Client: A tryptophan sits on a helix among the mostly hydrophobic residues of the site on my target, a STAS/SEC14 domain-containing protein.

The target sequence is: MIEMINIGLPDAIAYRIEGKITEKEMKTVLAIFRKKIKKNEKLIIYQEVVSIGGVEFNAMIEKWKFFLAFGLSHFSRIAVVTHKKWIHKLVDLEGKLFKSIEMRGFSKEEKDQAIEFLS

My starting nanobody is: QVQLQESGGGLVQAGGSLRLSCAASGSTFRPIGMGWYRQAPGKQREFVAISYLILKGYAGSVKGRFTISRDNAKNTVYLQMNSLEPEDTAVYYCNVLTPSGLYWGQGTQVTVSA

Here is the predicted structure of the unmutated complex.
């Protein structure tokens, strides 16, 4: 499940992930990303990750099509809020791979710091 | 620049196995994601397997029979294909997404005879 949330930053795209990600949910998030890109805006993203219960194959297709069309240059800052240590390690690895993107992990107690990082 | 070369295709009887390889050369191989696709004659290209970091997905028609993997030390992405059926006959393509861009292979033919 992906649920859109409000963090008080109108320039940011914010959502919570819990369990399985469906094609419909992926299309919704990617449509928001495309609207920002068409306005020549950078993607500033806030993610709360409670759990990842899998991703539908058609959702993975939609995400892959998005990357084929737009690449990675539109991403600016990504904050990932989670208590899962393995996700923090994943964010650290991704941050080293994507030097043009500022990616940081935060604990669930550090939501204010995550919002400040995106401000 | 990254260049991709598929190999491991060929002719196999139904029920057999093949392992496709997609070897990268050129720049440092740092894949964010990888995909395997196939195209049968007269048909549109279709997704077979997709991988994003630790996440993997497969088309329903190949789930349980095909496995996507990679070996970063060899700069190689793999598709293990087991229990092949004549309907799996196609040209198979790989592509990868890296921080430097999107790269496609040229394809390798897989033919499964009855």
């Amino acid at each position: 499940m992906i649920e859109m949330i409000n963090i008080g930053l109108p320039d940011a795209i914010a959502y919570r992930i819990e369990g399985k990600i469906t094609e419909k949910e992926m299309k919704t998030v990617l449509a928001i990303f495309r609207k920002k890109i068409k306005k020549n805006e950078k993607l500033i993203i806030y993610q709360e990750v409670v759990s990842i219960g899998g991703v539908e194959f058609n959702a993975m297709i939609e995400k892959w099509k998005f990357f084929l069309a737009f690449g990675l240059s539109h991403f600016s800052r990504i904050a990932v809020v989670t208590h899962k240590k393995w996700i923090h390690k994943l964010v650290d690895l991704e941050g080293k791979l994507f030097k043009s993107i500022e990616m940081r992990g935060f604990s669930k107690e550090e939501k204010d710091q995550a919002i400040e990082f995106l401000s | 620049q990254v260049q991709l070369q598929e190999s491991g295709g060929g002719l196999v009887q139904a029920g057999g196995s093949l392992r496709l390889s997609c070897a990268a050369s050129g720049s440092t191989f740092r894949p964010i994601g990888m995909g395997w696709y196939r195209q049968a004659p007269g048909k549109q290209r279709e997704f077979v397997a997709i991988s994003y970091l630790i996440l993997k997905g497969y088309a329903g028609s190949v789930k349980g029979r095909f496995t996507i993997s990679r070996d970063n030390a060899k700069n190689t992405v793999y598709l293990q294909m087991n229990s092949l059926e004549p309907e799996d006959t196609a040209v198979y393509y790989c592509n990868v997404l890296t921080p430097s861009g999107l790269y496609w292979g040229q394809g390798t033919q897989v033919t499964v005879s009855a």

Consultant: All structures and outcomes here are computed predictions, untested by experiment. Numbering runs sequentially along each chain, without an antibody scheme, and every change is in the binder.

Client: What does I54F/A59R do? In CDR2, Ile54 grazes target Trp86, and Ala59 has no steady contact.

Consultant: The pair is computed to be favorable and becomes the running best. Phe54 lies against target Trp86, Lys89, Leu90 and Leu93, while Arg59 just reaches target Phe57. The ring probably covers this largely nonpolar patch more fully, though the changes' contributions can't be separated.

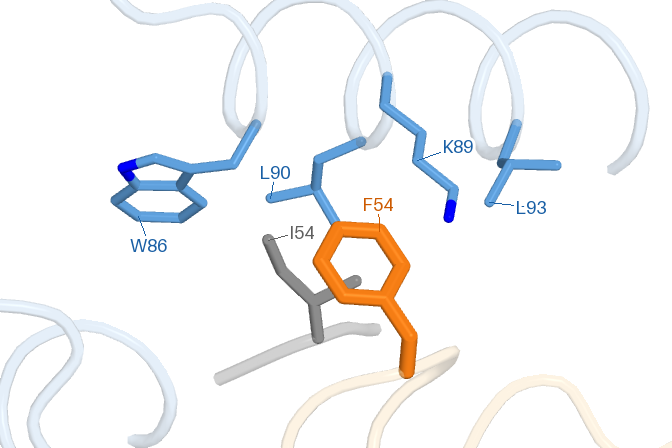
I54F beside target Trp86, Lys89, Leu90 and Leu93, with the old side chain gray, the new orange and target residues blue. The close-ups each come from a single predicted structure, whose polar contacts are dashed; some don't hold up in repeat predictions, and the text doesn't count them.

Client: And G33N/L53N? Gly33 in CDR1 brushes target Trp64, and Leu53 in CDR2 rests on target Leu90.

Consultant: That is expected to reduce affinity sharply, so it is dropped. No reliable pose emerges. Polar amides may be costly to bury against these hydrophobic residues.

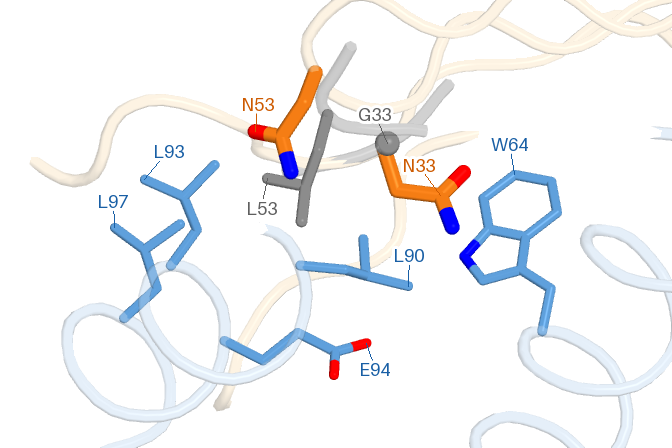
G33N/L53N laid onto the earlier pose, with target Trp64, Leu90, Leu93, Glu94 and Leu97.

Client: What about I32L/K56R? Ile32 in CDR1 contacts target Leu97 and Phe98; Lys56 in CDR2 has no regular partner.

Consultant: Predicted affinity is about the same, and the running best stands. Leu32 keeps both contacts, as suits a similar side chain. Arg56 skims target Asn58, and binder Tyr52 loses its packing with target Trp64.

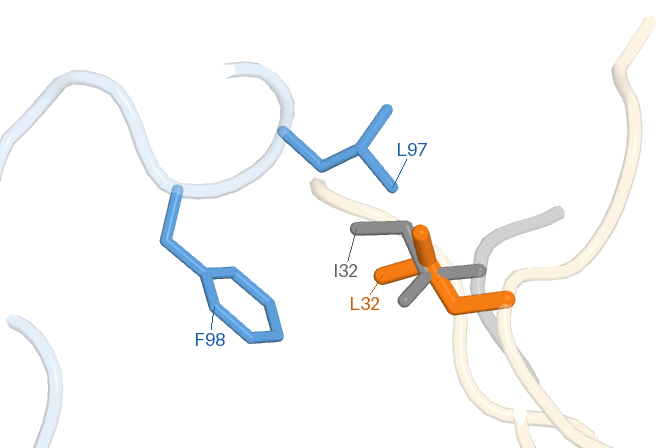
I32L beside target Leu97 and Phe98.

Client: How does G35V/L55I fare? Gly35 in CDR1 hardly reaches target Trp64, and Leu55 in CDR2 meets target Met60 and Leu90.

Consultant: It is computed to be strongly favorable, and both changes carry forward. Val35 presses against Trp64, plausibly filling space that glycine leaves empty, while Ile55 keeps only Leu90. The pose also shifts: binder Ile50 and Arg59 gain packing with target Phe57, and binder Leu102 with Trp64, while binder Tyr52 leaves Trp64 and Leu90. The benefit may therefore be spread across the interface.

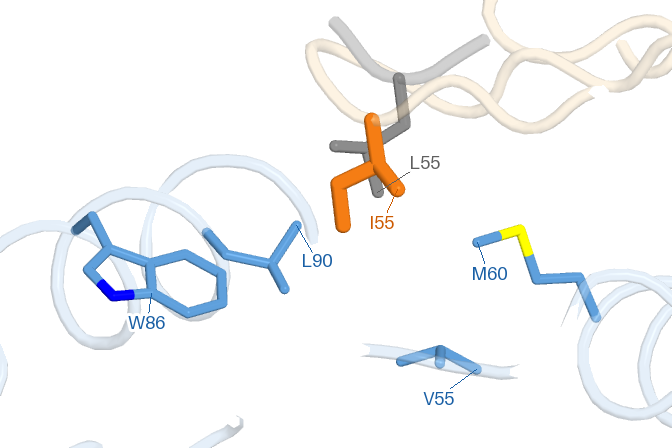
L55I beside target Val55, Met60, Trp86 and Leu90.

Client: And Y58L/R59Y in CDR2? Tyr58 grazes target Phe57, and Arg59 lies against it.

Consultant: This design is expected to reduce affinity and is set aside. Leu58 and Tyr59 touch Phe57 much as before. Binder Leu102 gains target Phe67, while binder Leu53 loses target Leu90. These contacts don't clearly explain the decline.

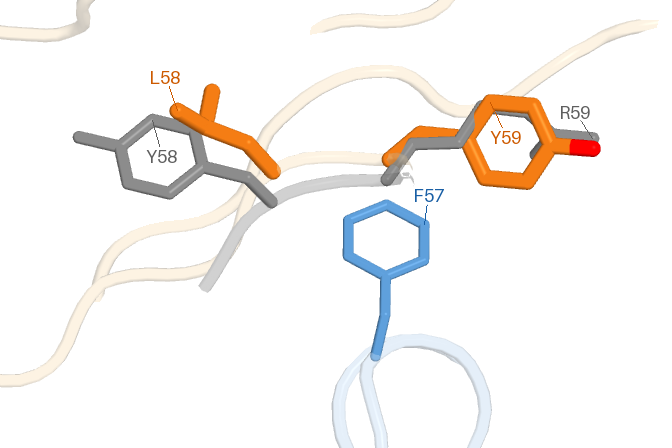
Y58L/R59Y beside target Phe57.

Client: What happens with V35G/K56T? Val35 sits against target Trp64, and Lys56 now brushes target Met60.

Consultant: The pair is computed to be highly unfavorable, with no dependable pose, so neither change stays. Removing the valine probably reopens a gap beside the tryptophan, although Thr56 may contribute.

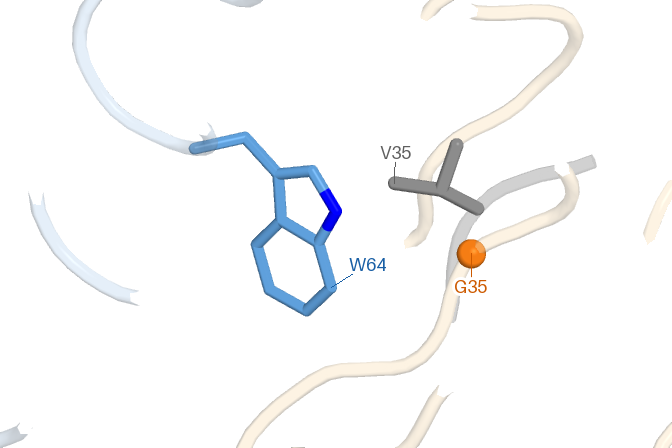
V35G beside target Trp64.

Client: How about L97D/L102G in CDR3? Both binder leucines contact target Trp64, and Leu102 also meets target Leu68.

Consultant: They are expected to reduce affinity greatly and are discarded. The binder can't be placed with confidence. Aspartate likely brings an unpaired charge to a nonpolar surface, while glycine removes a packing side chain altogether.

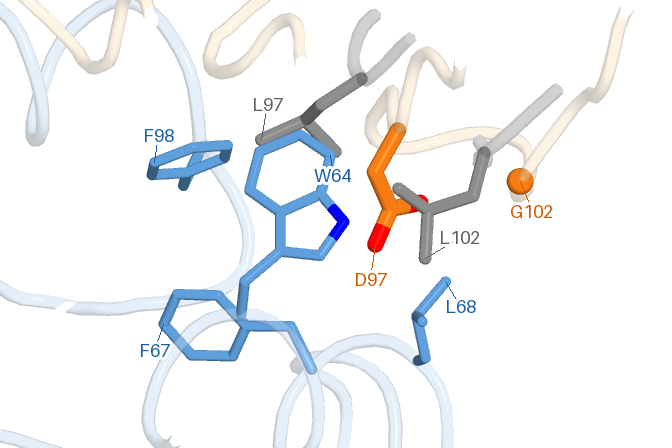
L97D/L102G laid onto the earlier pose, with target Trp64, Phe67, Leu68 and Phe98.

Client: And L53S/Y58W? Leu53 rests on target Leu90, and Tyr58 lightly touches target Phe57.

Consultant: This is computed to be unfavorable, leaving the running best in place. Ser53 only skims target Leu90 and Glu94, and Trp58 still just grazes Phe57. Binder Ile55, Pro99 and Leu102 pick up target Val55, Leu97 and Phe67, respectively, but apparently that doesn't repay the lost leucine packing.

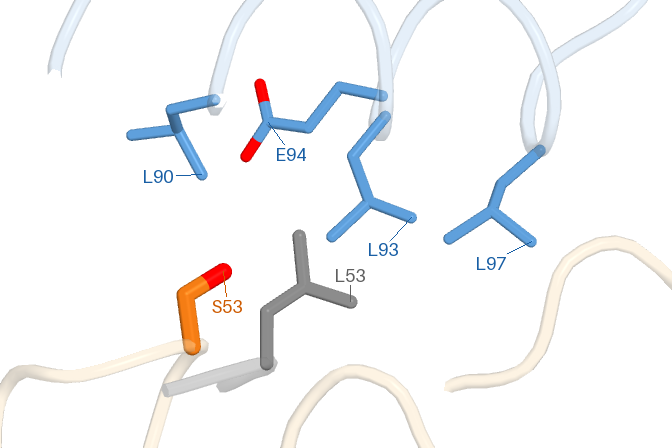
L53S beside target Leu90, Leu93, Glu94 and Leu97.

Client: What of S51G/L102F? Ser51 in CDR2 has no lasting contact, and Leu102 meets target Trp64 and Leu68.

Consultant: Together they are expected to enhance affinity, making this the running best. Phe102 keeps both partners and adds target Phe67, while Gly51 brushes Trp64. A broad ring probably suits this aromatic cluster, though glycine could also help the loop settle.

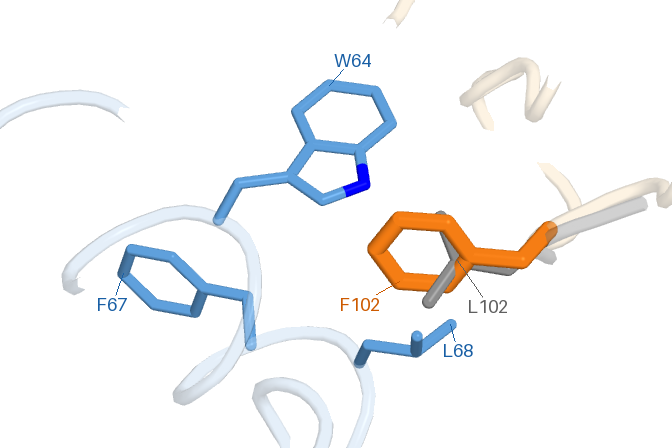
L102F beside target Trp64, Phe67 and Leu68.

Client: And I50V/Y52R in CDR2? Ile50 contacts target Phe57, Met60, Ile61 and Trp64. Tyr52 lies against target Glu94 and hydrogen-bonds to it.

Consultant: The combination is computed to be unfavorable and isn't kept. The shorter Val50 loses Trp64. Arg52 forms a salt bridge with Glu94 but sits near target Lys63, whose like charge may offset that gain. Binder Leu53 also gains Glu94, while binder Phe54 loses target Leu93.

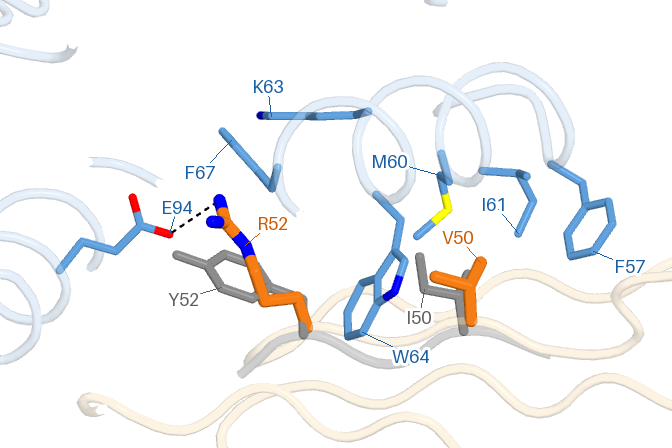
I50V/Y52R beside target Phe57, Met60, Ile61, Lys63, Trp64, Phe67 and Glu94.

Client: What does V35G/F102E do? Both original residues touch target Trp64, and Phe102 also covers target Phe67 and Leu68.

Consultant: It is expected to reduce affinity steeply, so the running best holds. There is no trustworthy pose. Presumably the tryptophan loses cover from two positions while a carboxylate faces a hydrophobic patch.

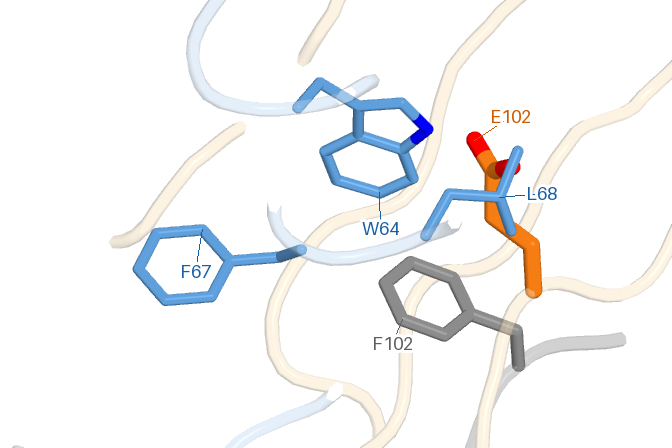
F102E laid onto the earlier pose, with target Trp64, Phe67 and Leu68.

Client: How about Y58I/V96I? Tyr58 grazes target Phe57, and Val96 in CDR3 grazes target Trp64.

Consultant: These are computed to be roughly neutral and aren't adopted. Each isoleucine makes the same faint contact as its predecessor, suggesting that neither side chain carries much of the interface.

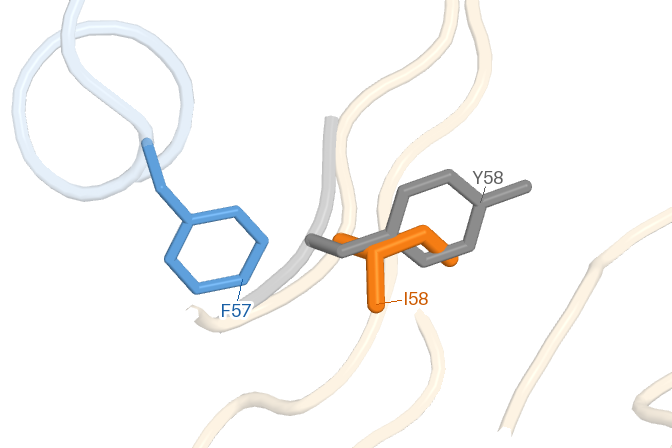
Y58I beside target Phe57.

Client: And N95F/F102M? Asn95 in CDR3 packs against target Trp64 and hydrogen-bonds to it; Phe102 spans target Trp64, Phe67 and Leu68.

Consultant: That design is computed to be very unfavorable and is dropped, with no convincing pose. Phenylalanine's side chain can't make that hydrogen bond and may crowd the tryptophan, while methionine gives up the flat aromatic face. Either could be responsible.

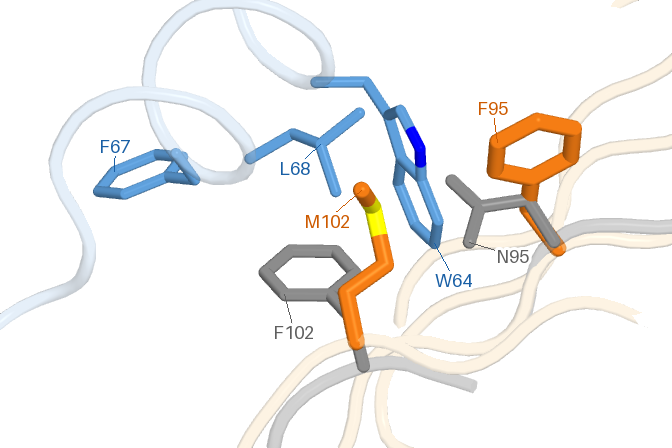
N95F/F102M laid onto the earlier pose, with target Trp64, Phe67 and Leu68.

Client: What about V35R/L53M? Val35 contacts target Trp64, and Leu53 now lies on target Leu93 and Leu97.

Consultant: A large reduction in affinity is expected, so neither is retained. The binder's placement is uncertain. A long, charged arginine probably fits poorly in the valine's space, but methionine's share is unknown.

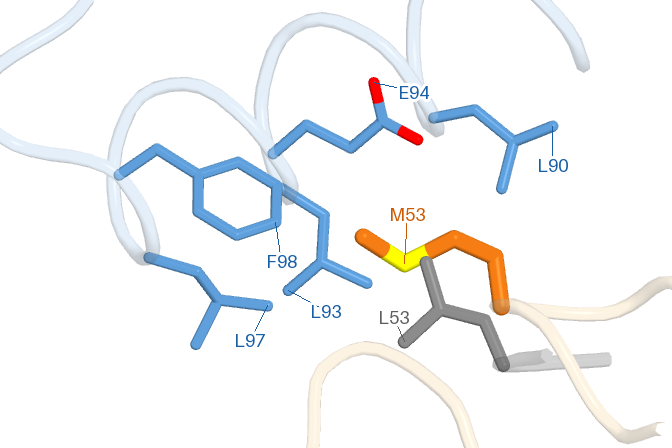
L53M beside target Leu90, Leu93, Glu94, Leu97 and Phe98.

Client: And L53S/F54Y? Leu53 meets target Leu93 and Leu97, while Phe54 covers target Trp86, Leu90 and Leu93.

Consultant: The running best stays, as this pair is computed to be unfavorable. Ser53 merely brushes Leu90, and Tyr54 keeps only Trp86. A shorter side chain and two added hydroxyls likely match this leucine-rich surface less well.

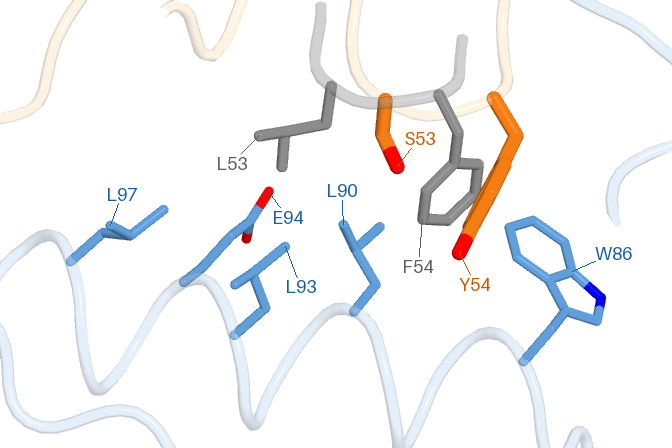
L53S/F54Y beside target Trp86, Leu90, Leu93, Glu94 and Leu97.

Client: How does R30Y/F102Y fare? Arg30 in CDR1 has no steady partner, and Phe102 contacts target Trp64, Phe67 and Leu68.

Consultant: It is expected to reduce affinity and isn't carried forward. Tyr30 gains target Leu97, and Tyr102 keeps the same partners, so the contacts don't account for it. Burying the hydroxyl of Tyr102 is one possible cost.

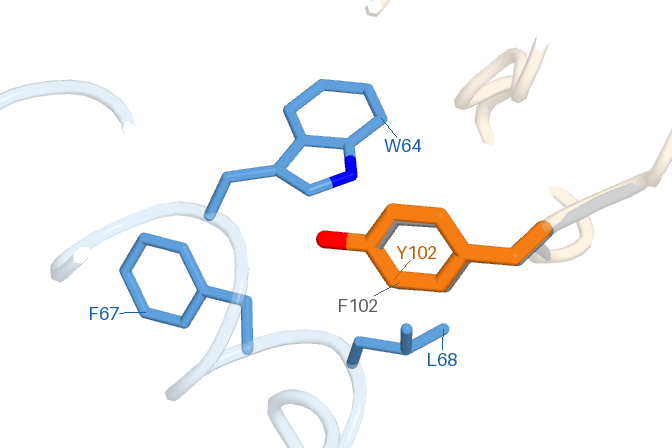
F102Y beside target Trp64, Phe67 and Leu68.

Client: Which design is best overall?

Consultant: The one carrying G35V/S51G/I54F/L55I/A59R/L102F. It is computed to be far more favorable than the start, with a confidently predicted interface.

Its sequence is: QVQLQESGGGLVQAGGSLRLSCAASGSTFRPIGMVWYRQAPGKQREFVAIGYLFIKGYRGSVKGRFTISRDNAKNTVYLQMNSLEPEDTAVYYCNVLTPSGFYWGQGTQVTVSA

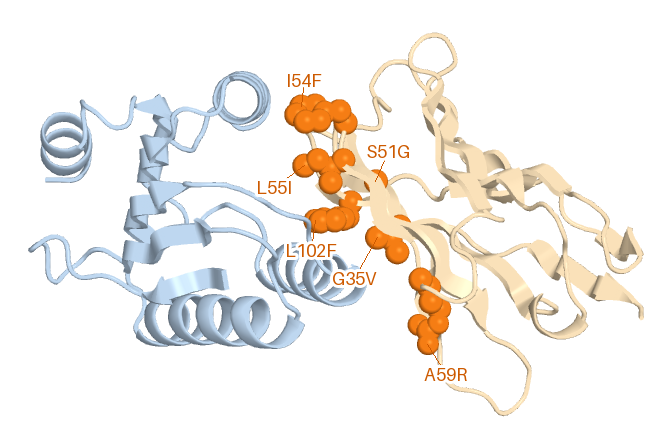
The whole final complex, with the target pale blue, the binder pale orange and side chains that differ from the start as orange spheres.

Client: So what does this target want from a binder?

Consultant: The predictions favor close, mostly nonpolar packing around target Trp64. The binder supplies a compact Val35, aliphatic Ile50 and Leu97, a hydrogen bond from Asn95, and an aromatic Phe102 that also reaches target Phe67 and Leu68.

Along the target stretch from Trp86 to Phe98, they favor hydrophobic binder residues: isoleucine or leucine at 32, leucine at 53 and phenylalanine at 54, with Tyr52 hydrogen-bonding to target Glu94. Binder Arg59 and framework Phe47 cover target Phe57, and framework Trp104 meets target Leu68.

Since the changes come in pairs, these individual preferences are inferences. With that caution, the predictions argue against glycine or charge at binder positions 35 and 102, aspartate at 97, small polar residues at 53, a bulky ring at 95, added hydroxyls at 54 and 102, and a positive charge at 52 near target Lys63.